# Mutating a nanobody against gas vesicle protein K

The target is gas vesicle protein K from Haloferacales, or possibly one domain of it, and the binder is a 117-residue nanobody. Every structure here is a prediction, and every verdict on binding is calculated from those models, not measured.

Target sequence: MEPELRGELEMAADELVTELVDLGLAETGQGPPSTEYILGMMEVILYGMIDDQLSESEMMVLDGDQVVREVRQIVYRREDDVRTELNQHDGGSINDTTTKIFDS

Starting nanobody: EVQLVESGGGLVQPGGSLRLSCAASGGTSSKYTIGWFRQAPGKEREFVAAISGRNETTAYADSVKGRFTISADNSKNTAYLQMNSLKPEDTAVYYCAKLSYRGLGDWGQGTLVTVSS

Predicted structure:
């Protein structure tokens, strides 16, 4: 993947951590979002960004397996950030009266 | 604005197969990245698989690799999820979604898959 495109995906992934956690928590009528759910949403968005930014000729020469590996590396580097963001919100799984949120 | 309609859910025995469809309409572009997600009763929502519409790049959650295959028919604006070797733990409502970087997502209504004897 070209370094400039990868840099744009890295910046988007950083920005998306908070945005997707907030979106997932605001979805009512569904169960709570998992870390993997938020990372999956990020993954789908990053594939769409690649599709939007590349010309047809650039798309024709892409190694699809390499794209998946690189996108997943970008996404999963944010796994702990997503987990931390989800744990900071009141999900109801752990509730101290002091406003801190824990699992278990 | 894109409308997504899932279909193909149903009751199937363990080891069986189902094919889900996600038909997109009403949008201005036929080349979308489509993701499949699922939620079992009382469980958290999970990612299942994704396909890039233009590049046809595919990705899978580890729990479904080798059993599920995502594909697309761009002439019909439809993505498919072929689910083989189904297990009781695959029981869930399956949702397809088109997501964009600018924070707006289009989701289908969901289709129920039940894997049970």
């Amino acid at each position: 993947m070209e370094p400039e495109l990868r840099g744009e995906l890295e910046m988007a992934a950083d920005e998306l951590v908070t945005e997707l956690v907030d979106l997932g928590l605001a979805e009512t009528g569904q169960g709570p979002p998992s870390t993997e759910y938020i990372l999956g949403m990020m993954e789908v968005i990053l594939y769409g960004m690649i599709d939007d930014q590349l010309s047809e000729s650039e798309m024709m020469v892409l190694d699809g397996d390499q794209v998946v590996r690189e996108v997943r590396q970008i996404v999963y580097r944010r796994e702990d950030d997503v987990r931390t963001e989800l744990n900071q919100h009141d999900g109801g799984s752990i509730n101290d009266t002091t406003t801190k949120i824990f699992d278990s | 604005e894109v409308q997504l309609v899932e279909s193909g859910g149903g009751l199937v025995q363990p080891g069986g197969s189902l094919r889900l469809s996600c038909a997109a309409s009403g949008g201005t572009s036929s080349k979308y990245t489509i993701g499949w997600f699922r939620q079992a009763p009382g469980k958290e929502r999970e990612f299942v698989a994704a396909i890039s519409g233009r590049n046809e790049t595919t990705a899978y959650a580890d729990s479904v690799k080798g059993r599920f295959t995502i594909s697309a028919d761009n002439s019909k604006n439809t993505a498919y999820l072929q689910m083989n070797s189904l297990k009781p733990e695959d029981t869930a409502v399956y949702y397809c979604a088109k997501l964009s970087y600018r924070g707006l997502g289009d989701w289908g209504q969901g289709t129920l898959v039940t894997v049970s004897s």

Residues are numbered sequentially along each chain, not by an antibody scheme.

The starting design lies along the target's helix running from Glu36 to Asp51. The nanobody's framework covers one end with Phe37, Phe47 and Trp107, while its Arg45 forms a salt bridge with target Glu27 and hydrogen bonds to the adjoining loop. In CDR3, Leu99 and Tyr101 rest on mostly hydrophobic surface. At the other end, Thr33 in CDR1 and Ser52 and Arg54 in CDR2 hydrogen bond to target Asp51.

## Trial 1: Thr57Arg + Ser100Ala

What happens with arginine in CDR2 and alanine in CDR3?

Result: The pair is predicted to be very damaging. Thr57 only grazes target Tyr47, Gly64, Val67 and Val68, and Ser100 only grazes target Ile45. The variant has no reliable pose. A long, charged arginine may suit that largely nonpolar patch poorly, but neither mutation is tested alone.

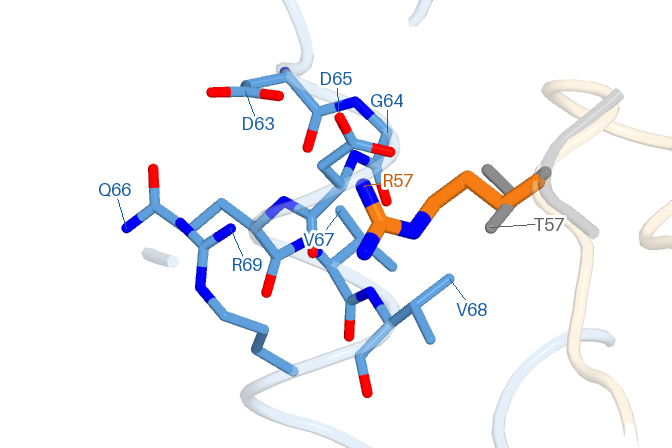
Thr57Arg, overlaid on the earlier pose near target Gly64, Val67 and Val68, with the old side chain gray, the new one orange and target residues blue. Here and below, any dashes link polar atoms that lie close in one sampled model; the text follows the consensus of the predictions, so the two can differ.

## Trial 2: Gly35Arg + Arg54Lys

How does the design take arginine in CDR1 and lysine in CDR2?

Result: Predicted affinity decreases sharply. Gly35 sits at the edge of target Val44, where arginine may lack room. Arg54 forms a salt bridge with target Glu56 and hydrogen bonds to the backbone of Asp51 and Leu54. The variant cannot be placed with confidence, so the cause stays uncertain.

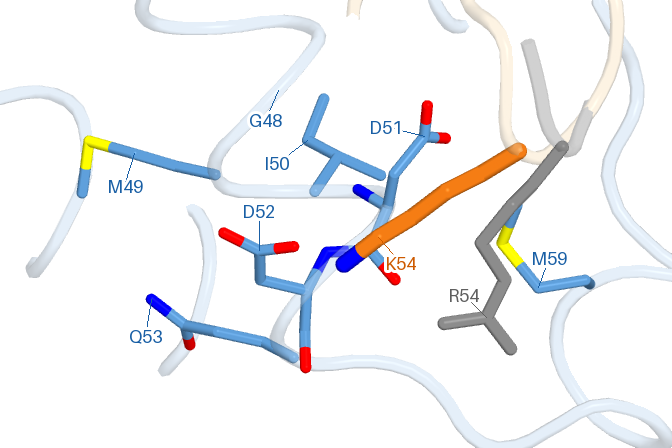
Arg54Lys, overlaid on the earlier pose near target Asp51 and Met59.

## Trial 3: Thr57Val

What if a methyl group replaces this CDR2 threonine's hydroxyl?

Result: The mutation is predicted to be advantageous. Where threonine makes only glancing contact, valine packs against target Tyr47 and Val67. The two side chains have nearly the same shape, so the gain probably comes from matching a hydrophobic patch. This becomes the best design so far.

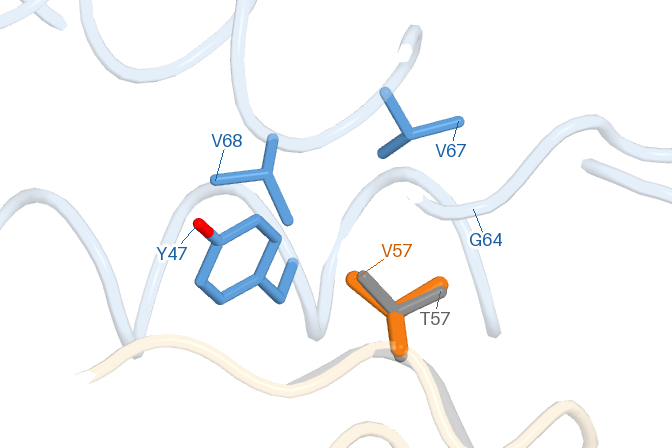
Thr57Val beside target Tyr47 and Val67.

## Trial 4: Asn55Phe

What does an aromatic ring do at position 55 of CDR2?

Result: The variant is predicted to bind more weakly. Asn55 rests on target Met59, whereas phenylalanine lies against Tyr47 and Val67, and the pose shifts. Val57 already uses that patch, so the ring may reach it only by disturbing the fit. Asn55 stays.

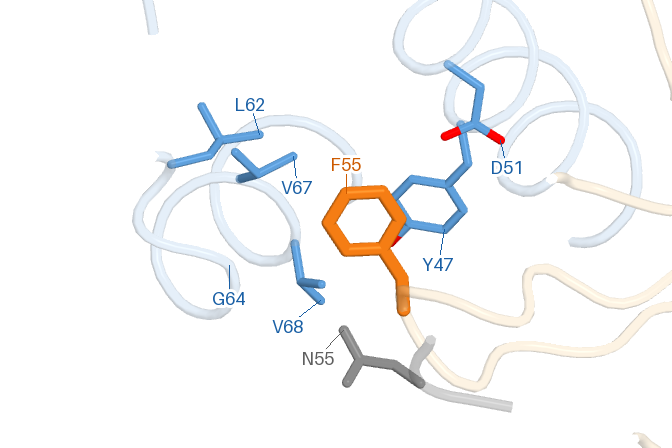
Asn55Phe near target Tyr47 and Val67, with the old binder overlaid on the new pose.

## Trial 5: Ala59Tyr + Leu99Asn

What comes of a larger residue in CDR2 and a polar one in CDR3?

Result: Together they are predicted to destabilize the complex severely. Tyr59 keeps alanine's contact with target Tyr47 and also reaches Leu62, Val67 and Val68. Asn99 keeps leucine's contacts with target Val44 and Ile45 but loses Met41. The nanobody shifts, parting its Arg54 from Glu56 and its Val57 from Tyr47. Crowding at 59 or an amide on a hydrophobic surface could each be responsible.

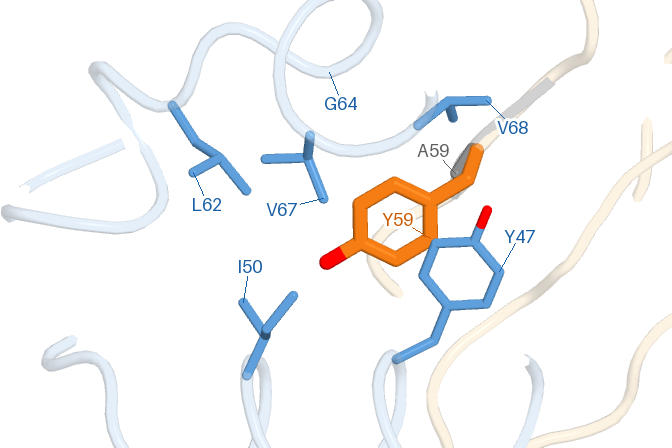
Ala59Tyr near target Tyr47, Leu62 and Val67, with the old binder overlaid on the new pose.

## Trial 6: Thr33Val

What does swapping threonine for valine do in CDR1?

Result: The mutation is predicted to be tolerated, with essentially no change. Thr33 hydrogen bonds to target Asp51 and the Gly48 backbone. Valine gives up those bonds, keeps the packing on Val44 and Tyr47, and adds packing on Gly48, which may compensate. The best design so far keeps Thr33.

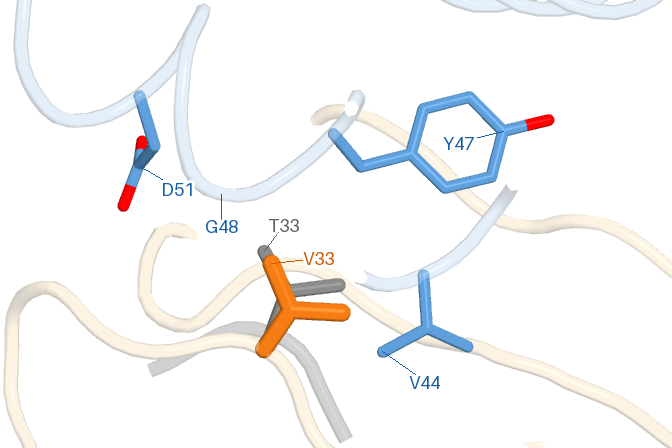
Thr33Val among target Val44, Tyr47, Gly48 and Asp51.

## Trial 7: Arg54Lys + Tyr101Asp

How does lysine in CDR2 fare alongside aspartate in CDR3?

Result: The combination is predicted to be very harmful. Lys54 keeps arginine's backbone hydrogen bonds but misses the salt bridge with target Glu56. Tyr101 packs on target Ala12, Leu16, Ile45 and Met49 and hydrogen bonds to Glu15, whereas aspartate makes no lasting contact. Its charge may repel Glu15, which also loses a salt bridge with nanobody Arg102. Both mutations could contribute.

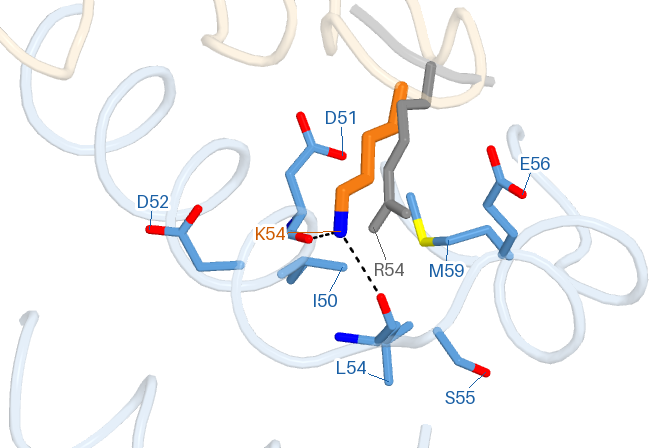
Arg54Lys near target Asp51, Leu54 and Glu56.

## Trial 8: Lys31Ile + Thr33Phe

What follows when two CDR1 residues turn hydrophobic?

Result: The variant is predicted to bind far more weakly. Lys31 rests against target Asp51, but isoleucine finds no stable partner. Phe33 packs on target Tyr47, Gly48 and Asp51 without threonine's hydrogen bonds or its Val44 contact. The nanobody's Arg54 and Arg102 lose polar contacts too. Since valine is tolerated at 33, the ring's bulk or the missing lysine seems a likelier cause than the missing hydroxyl.

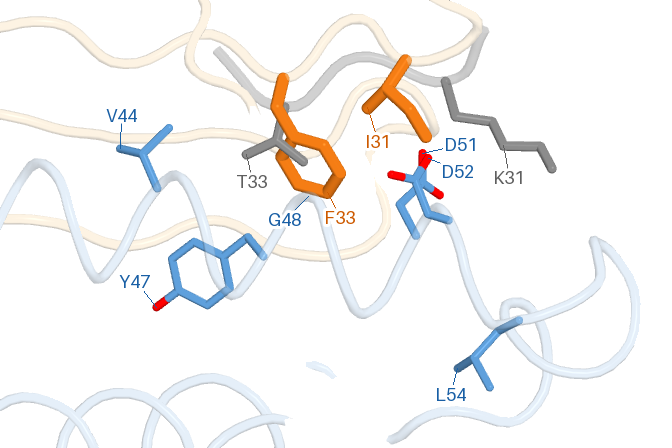
Lys31Ile + Thr33Phe near target Tyr47, Gly48 and Asp51.

## Trial 9: Arg54Tyr

What happens when tyrosine takes over from this CDR2 arginine?

Result: Predicted affinity decreases steeply. Tyrosine keeps only the packing on target Met59, losing the Glu56 salt bridge and the hydrogen bonds to the Asp51 and Leu54 backbone, and the pose moves. This acidic corner of the target appears to favor a long, positive side chain.

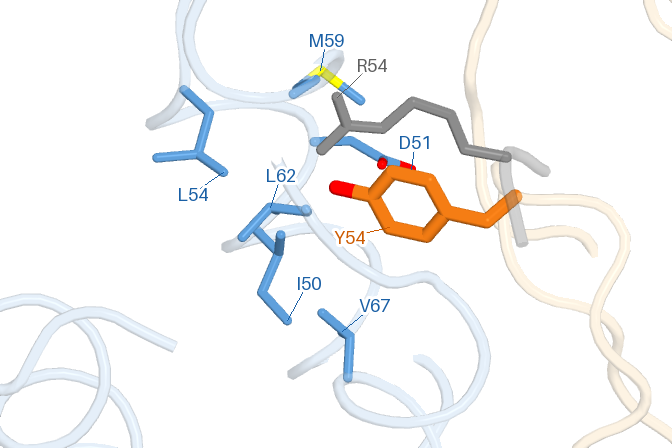
Arg54Tyr near target Asp51, Leu54 and Met59, with the old binder overlaid on the new pose.

## Trial 10: Tyr32Trp + Val57Ala

What about a bigger ring in CDR1 and a smaller side chain in CDR2?

Result: The pair is predicted to be strongly damaging. Tyr32 just brushes target Asp51, and tryptophan makes no persistent contact. Ala57 loses target Val67 and scarcely reaches Tyr47, while nanobody Arg102 loses its salt bridge with Glu15. Underfilling the patch at 57 is a plausible cause, though tryptophan may share the blame.

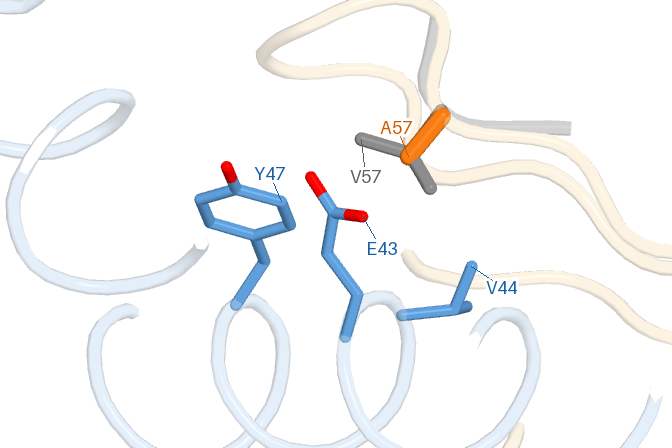
Val57Ala near target Val44 and Tyr47, with the old binder overlaid on the new pose.

## Trial 11: Tyr32Leu + Thr33Val

How do two neighboring aliphatic residues perform in CDR1?

Result: They are predicted to stabilize the complex greatly. Leu32 has no consistent target contact, and Val33 packs on target Gly48 and Asp51 without threonine's hydrogen bonds. Nanobody Lys31 gains a hydrogen bond to the Asp51 backbone, while Arg54 releases Asp51 and Leu54 but keeps Glu56.

Thr33Val alone changes little, so Leu32 appears to matter, by itself or together with valine. It may help the loop settle differently, but direct contacts do not explain the gain. Both mutations join Val57 in the best design so far.

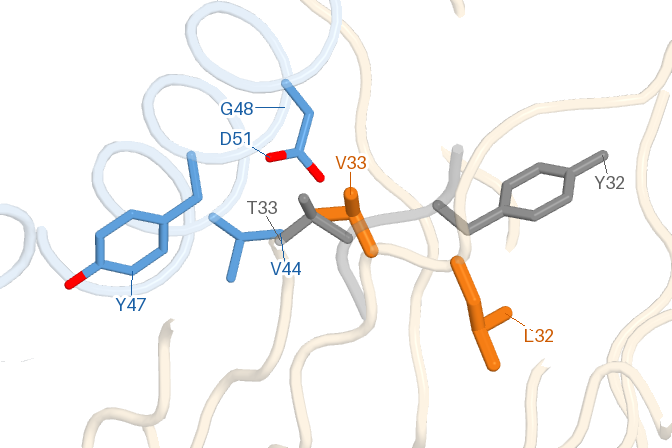
Tyr32Leu + Thr33Val near target Gly48 and Asp51.

## Trial 12: Leu99Phe

What does a larger hydrophobic residue do at position 99 of CDR3?

Result: The mutation is predicted to be highly damaging. Phenylalanine touches target Met41, Val44 and Ile45, as leucine does. Farther away, nanobody Arg45 loses backbone hydrogen bonds with target Pro32 and Ser34, and nanobody Glu44 leaves Pro32. Despite new contacts from the nanobody's Val33 and Gln39, the ring may nudge the framework out of register.

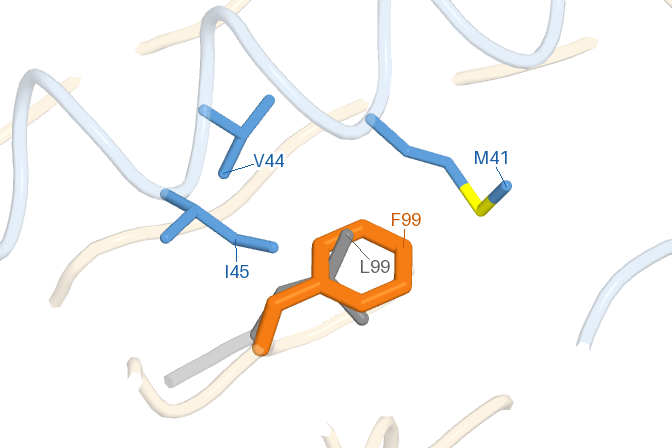
Leu99Phe against target Met41, Val44 and Ile45.

## Trial 13: Ser52Lys + Leu99Thr

What is the effect of lysine in CDR2 with threonine in CDR3?

Result: This variant is predicted to bind much more weakly. Lys52 turns serine's marginal contact with target Asp51 into a salt bridge and also reaches Met59. Thr99, however, loses target Met41, and the nanobody's Val57, Ala59 and Tyr101 all lose some packing. The salt bridge does not rescue the pair, though its own effect is unknown.

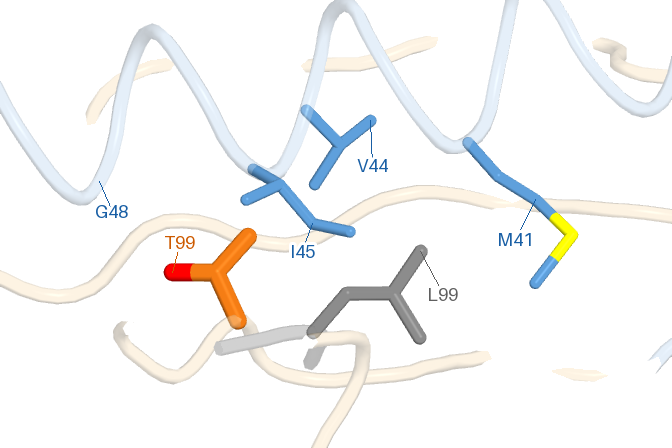
Leu99Thr beside target Met41, Val44 and Ile45.

## Trial 14: Val57Ser

What happens with a small, polar residue at position 57?

Result: The mutation is predicted to destabilize the complex substantially. Serine keeps target Tyr47 but loses Val67. Nanobody Ala59 leaves Tyr47 and Val68, and nanobody Tyr60 loses its hydrogen bond to Arg72. Arg54 regains its hydrogen bonds to the target backbone, but that is not enough. Valine's hydrophobic bulk seems to hold this stretch in place.

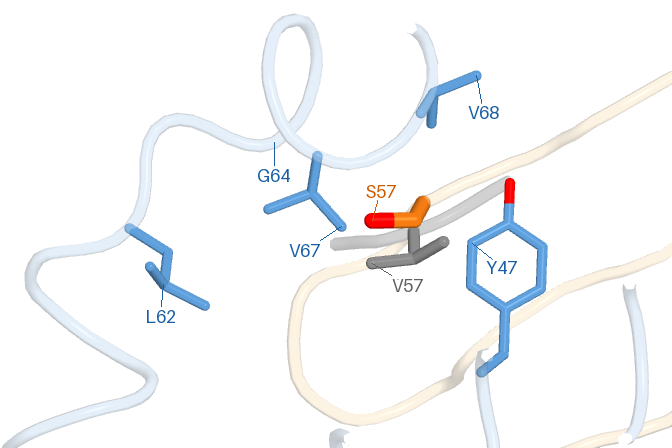
Val57Ser near target Tyr47, Val67 and Val68.

## Trial 15: Val33Tyr + Arg54Tyr

How does the interface respond to tyrosines in both CDR1 and CDR2?

Result: A large decrease in affinity is predicted. Tyr33 keeps target Gly48 but loses Asp51, and Tyr54 exchanges the Glu56 salt bridge for packing on Met59. The pose shifts, loosening the nanobody's Lys31, Glu44 and Arg45. Arg54Tyr is already predicted to be harmful alone in an earlier design, so Tyr33's share is unclear.

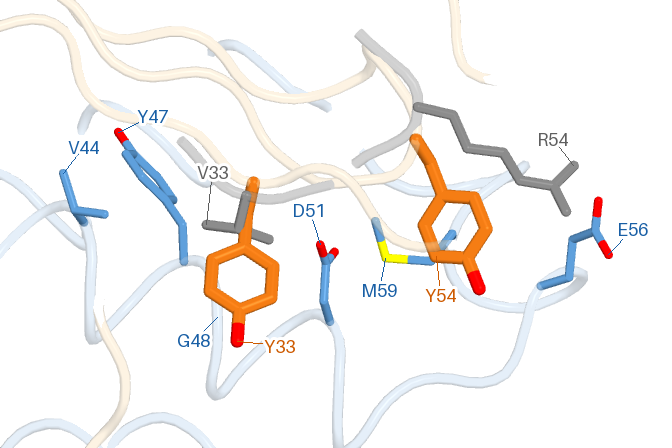
Val33Tyr + Arg54Tyr near target Gly48, Asp51, Glu56 and Met59.

## Trial 16: Leu99Ile

What changes when leucine gives way to its isomer?

Result: Even this swap is predicted to be very harmful. Isoleucine still meets target Met41, Val44 and Ile45, and nanobody Val33 gains Val44. But the framework slips: its Trp107 loses Met41, its Glu44 loses Pro32, and its Arg45 loses a backbone hydrogen bond with Ser34. Isoleucine branches closer to the backbone, suggesting that shape matters here as well as hydrophobicity.

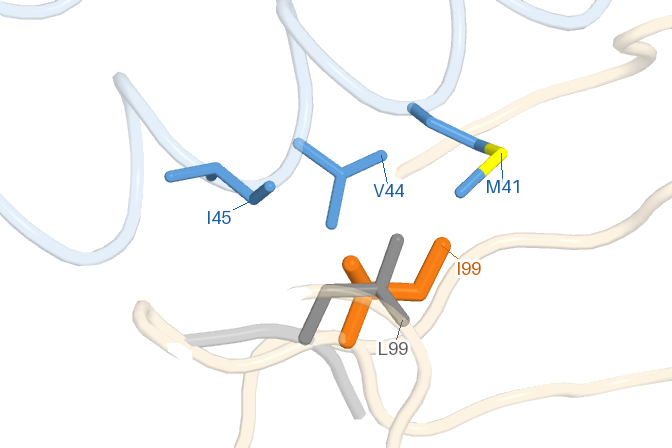
Leu99Ile against target Met41, Val44 and Ile45.

## Trial 17: Tyr101Thr

What does a shorter hydroxyl-bearing residue do at position 101 of CDR3?

Result: Predicted affinity decreases markedly. Threonine keeps target Ile45 and Met49 but cannot reach Ala12, Leu16 or Glu15. Nanobody Arg45 also loses hydrogen bonds to target Pro32 and Ser34. Tyrosine's length probably matters because it spans two target helices.

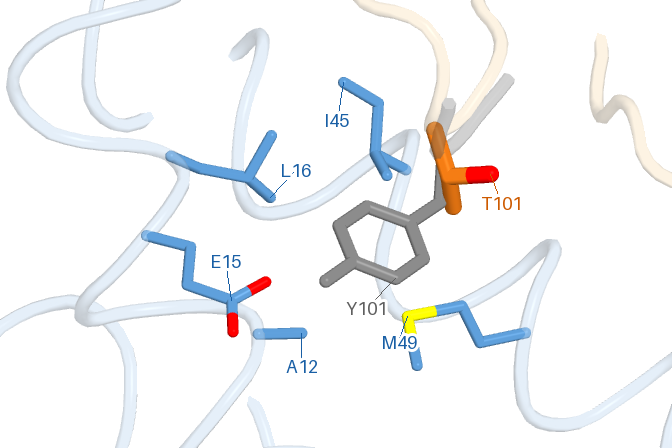
Tyr101Thr among target Ala12, Glu15, Leu16, Ile45 and Met49.

## The final design

The best design overall comes from trial 11 and carries Tyr32Leu + Thr33Val + Thr57Val. It is predicted to bind far more tightly than the start, with a confidently modelled interface.

Final nanobody: EVQLVESGGGLVQPGGSLRLSCAASGGTSSKLVIGWFRQAPGKEREFVAAISGRNEVTAYADSVKGRFTISADNSKNTAYLQMNSLKPEDTAVYYCAKLSYRGLGDWGQGTLVTVSS

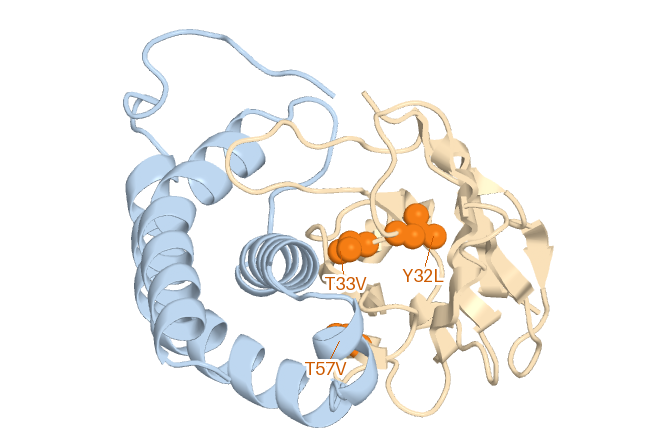
The final complex, with the target pale blue, the binder pale orange and the side chains that differ from the start as orange spheres.

## What this target wants from a binder

The predictions favor closely fitted hydrophobic packing with polar anchors at the edges. Binder position 57 suits valine, against target Tyr47 and Val67. Position 99 suits leucine specifically, on target Met41, Val44 and Ile45. Position 101 suits tyrosine, whose ring covers hydrophobic surface while its hydroxyl reaches target Glu15.

Near target Asp51 and Glu56, the models favor keeping the binder's Arg54 for its salt bridge and pairing Leu32 with Val33, next to Lys31. The binder's framework residues Phe37, Arg45, Phe47 and Trp107 hold the other end in the final model, though no trial tests them directly.

The predictions argue against small or polar residues at 57, reshaping 99, shortening 101 and placing rings at 54 or 55. Rings at 33 also fare poorly, though only in combinations. Above all, they warn against judging a mutation by its own contacts, since a side chain can keep every partner while the interface loosens elsewhere.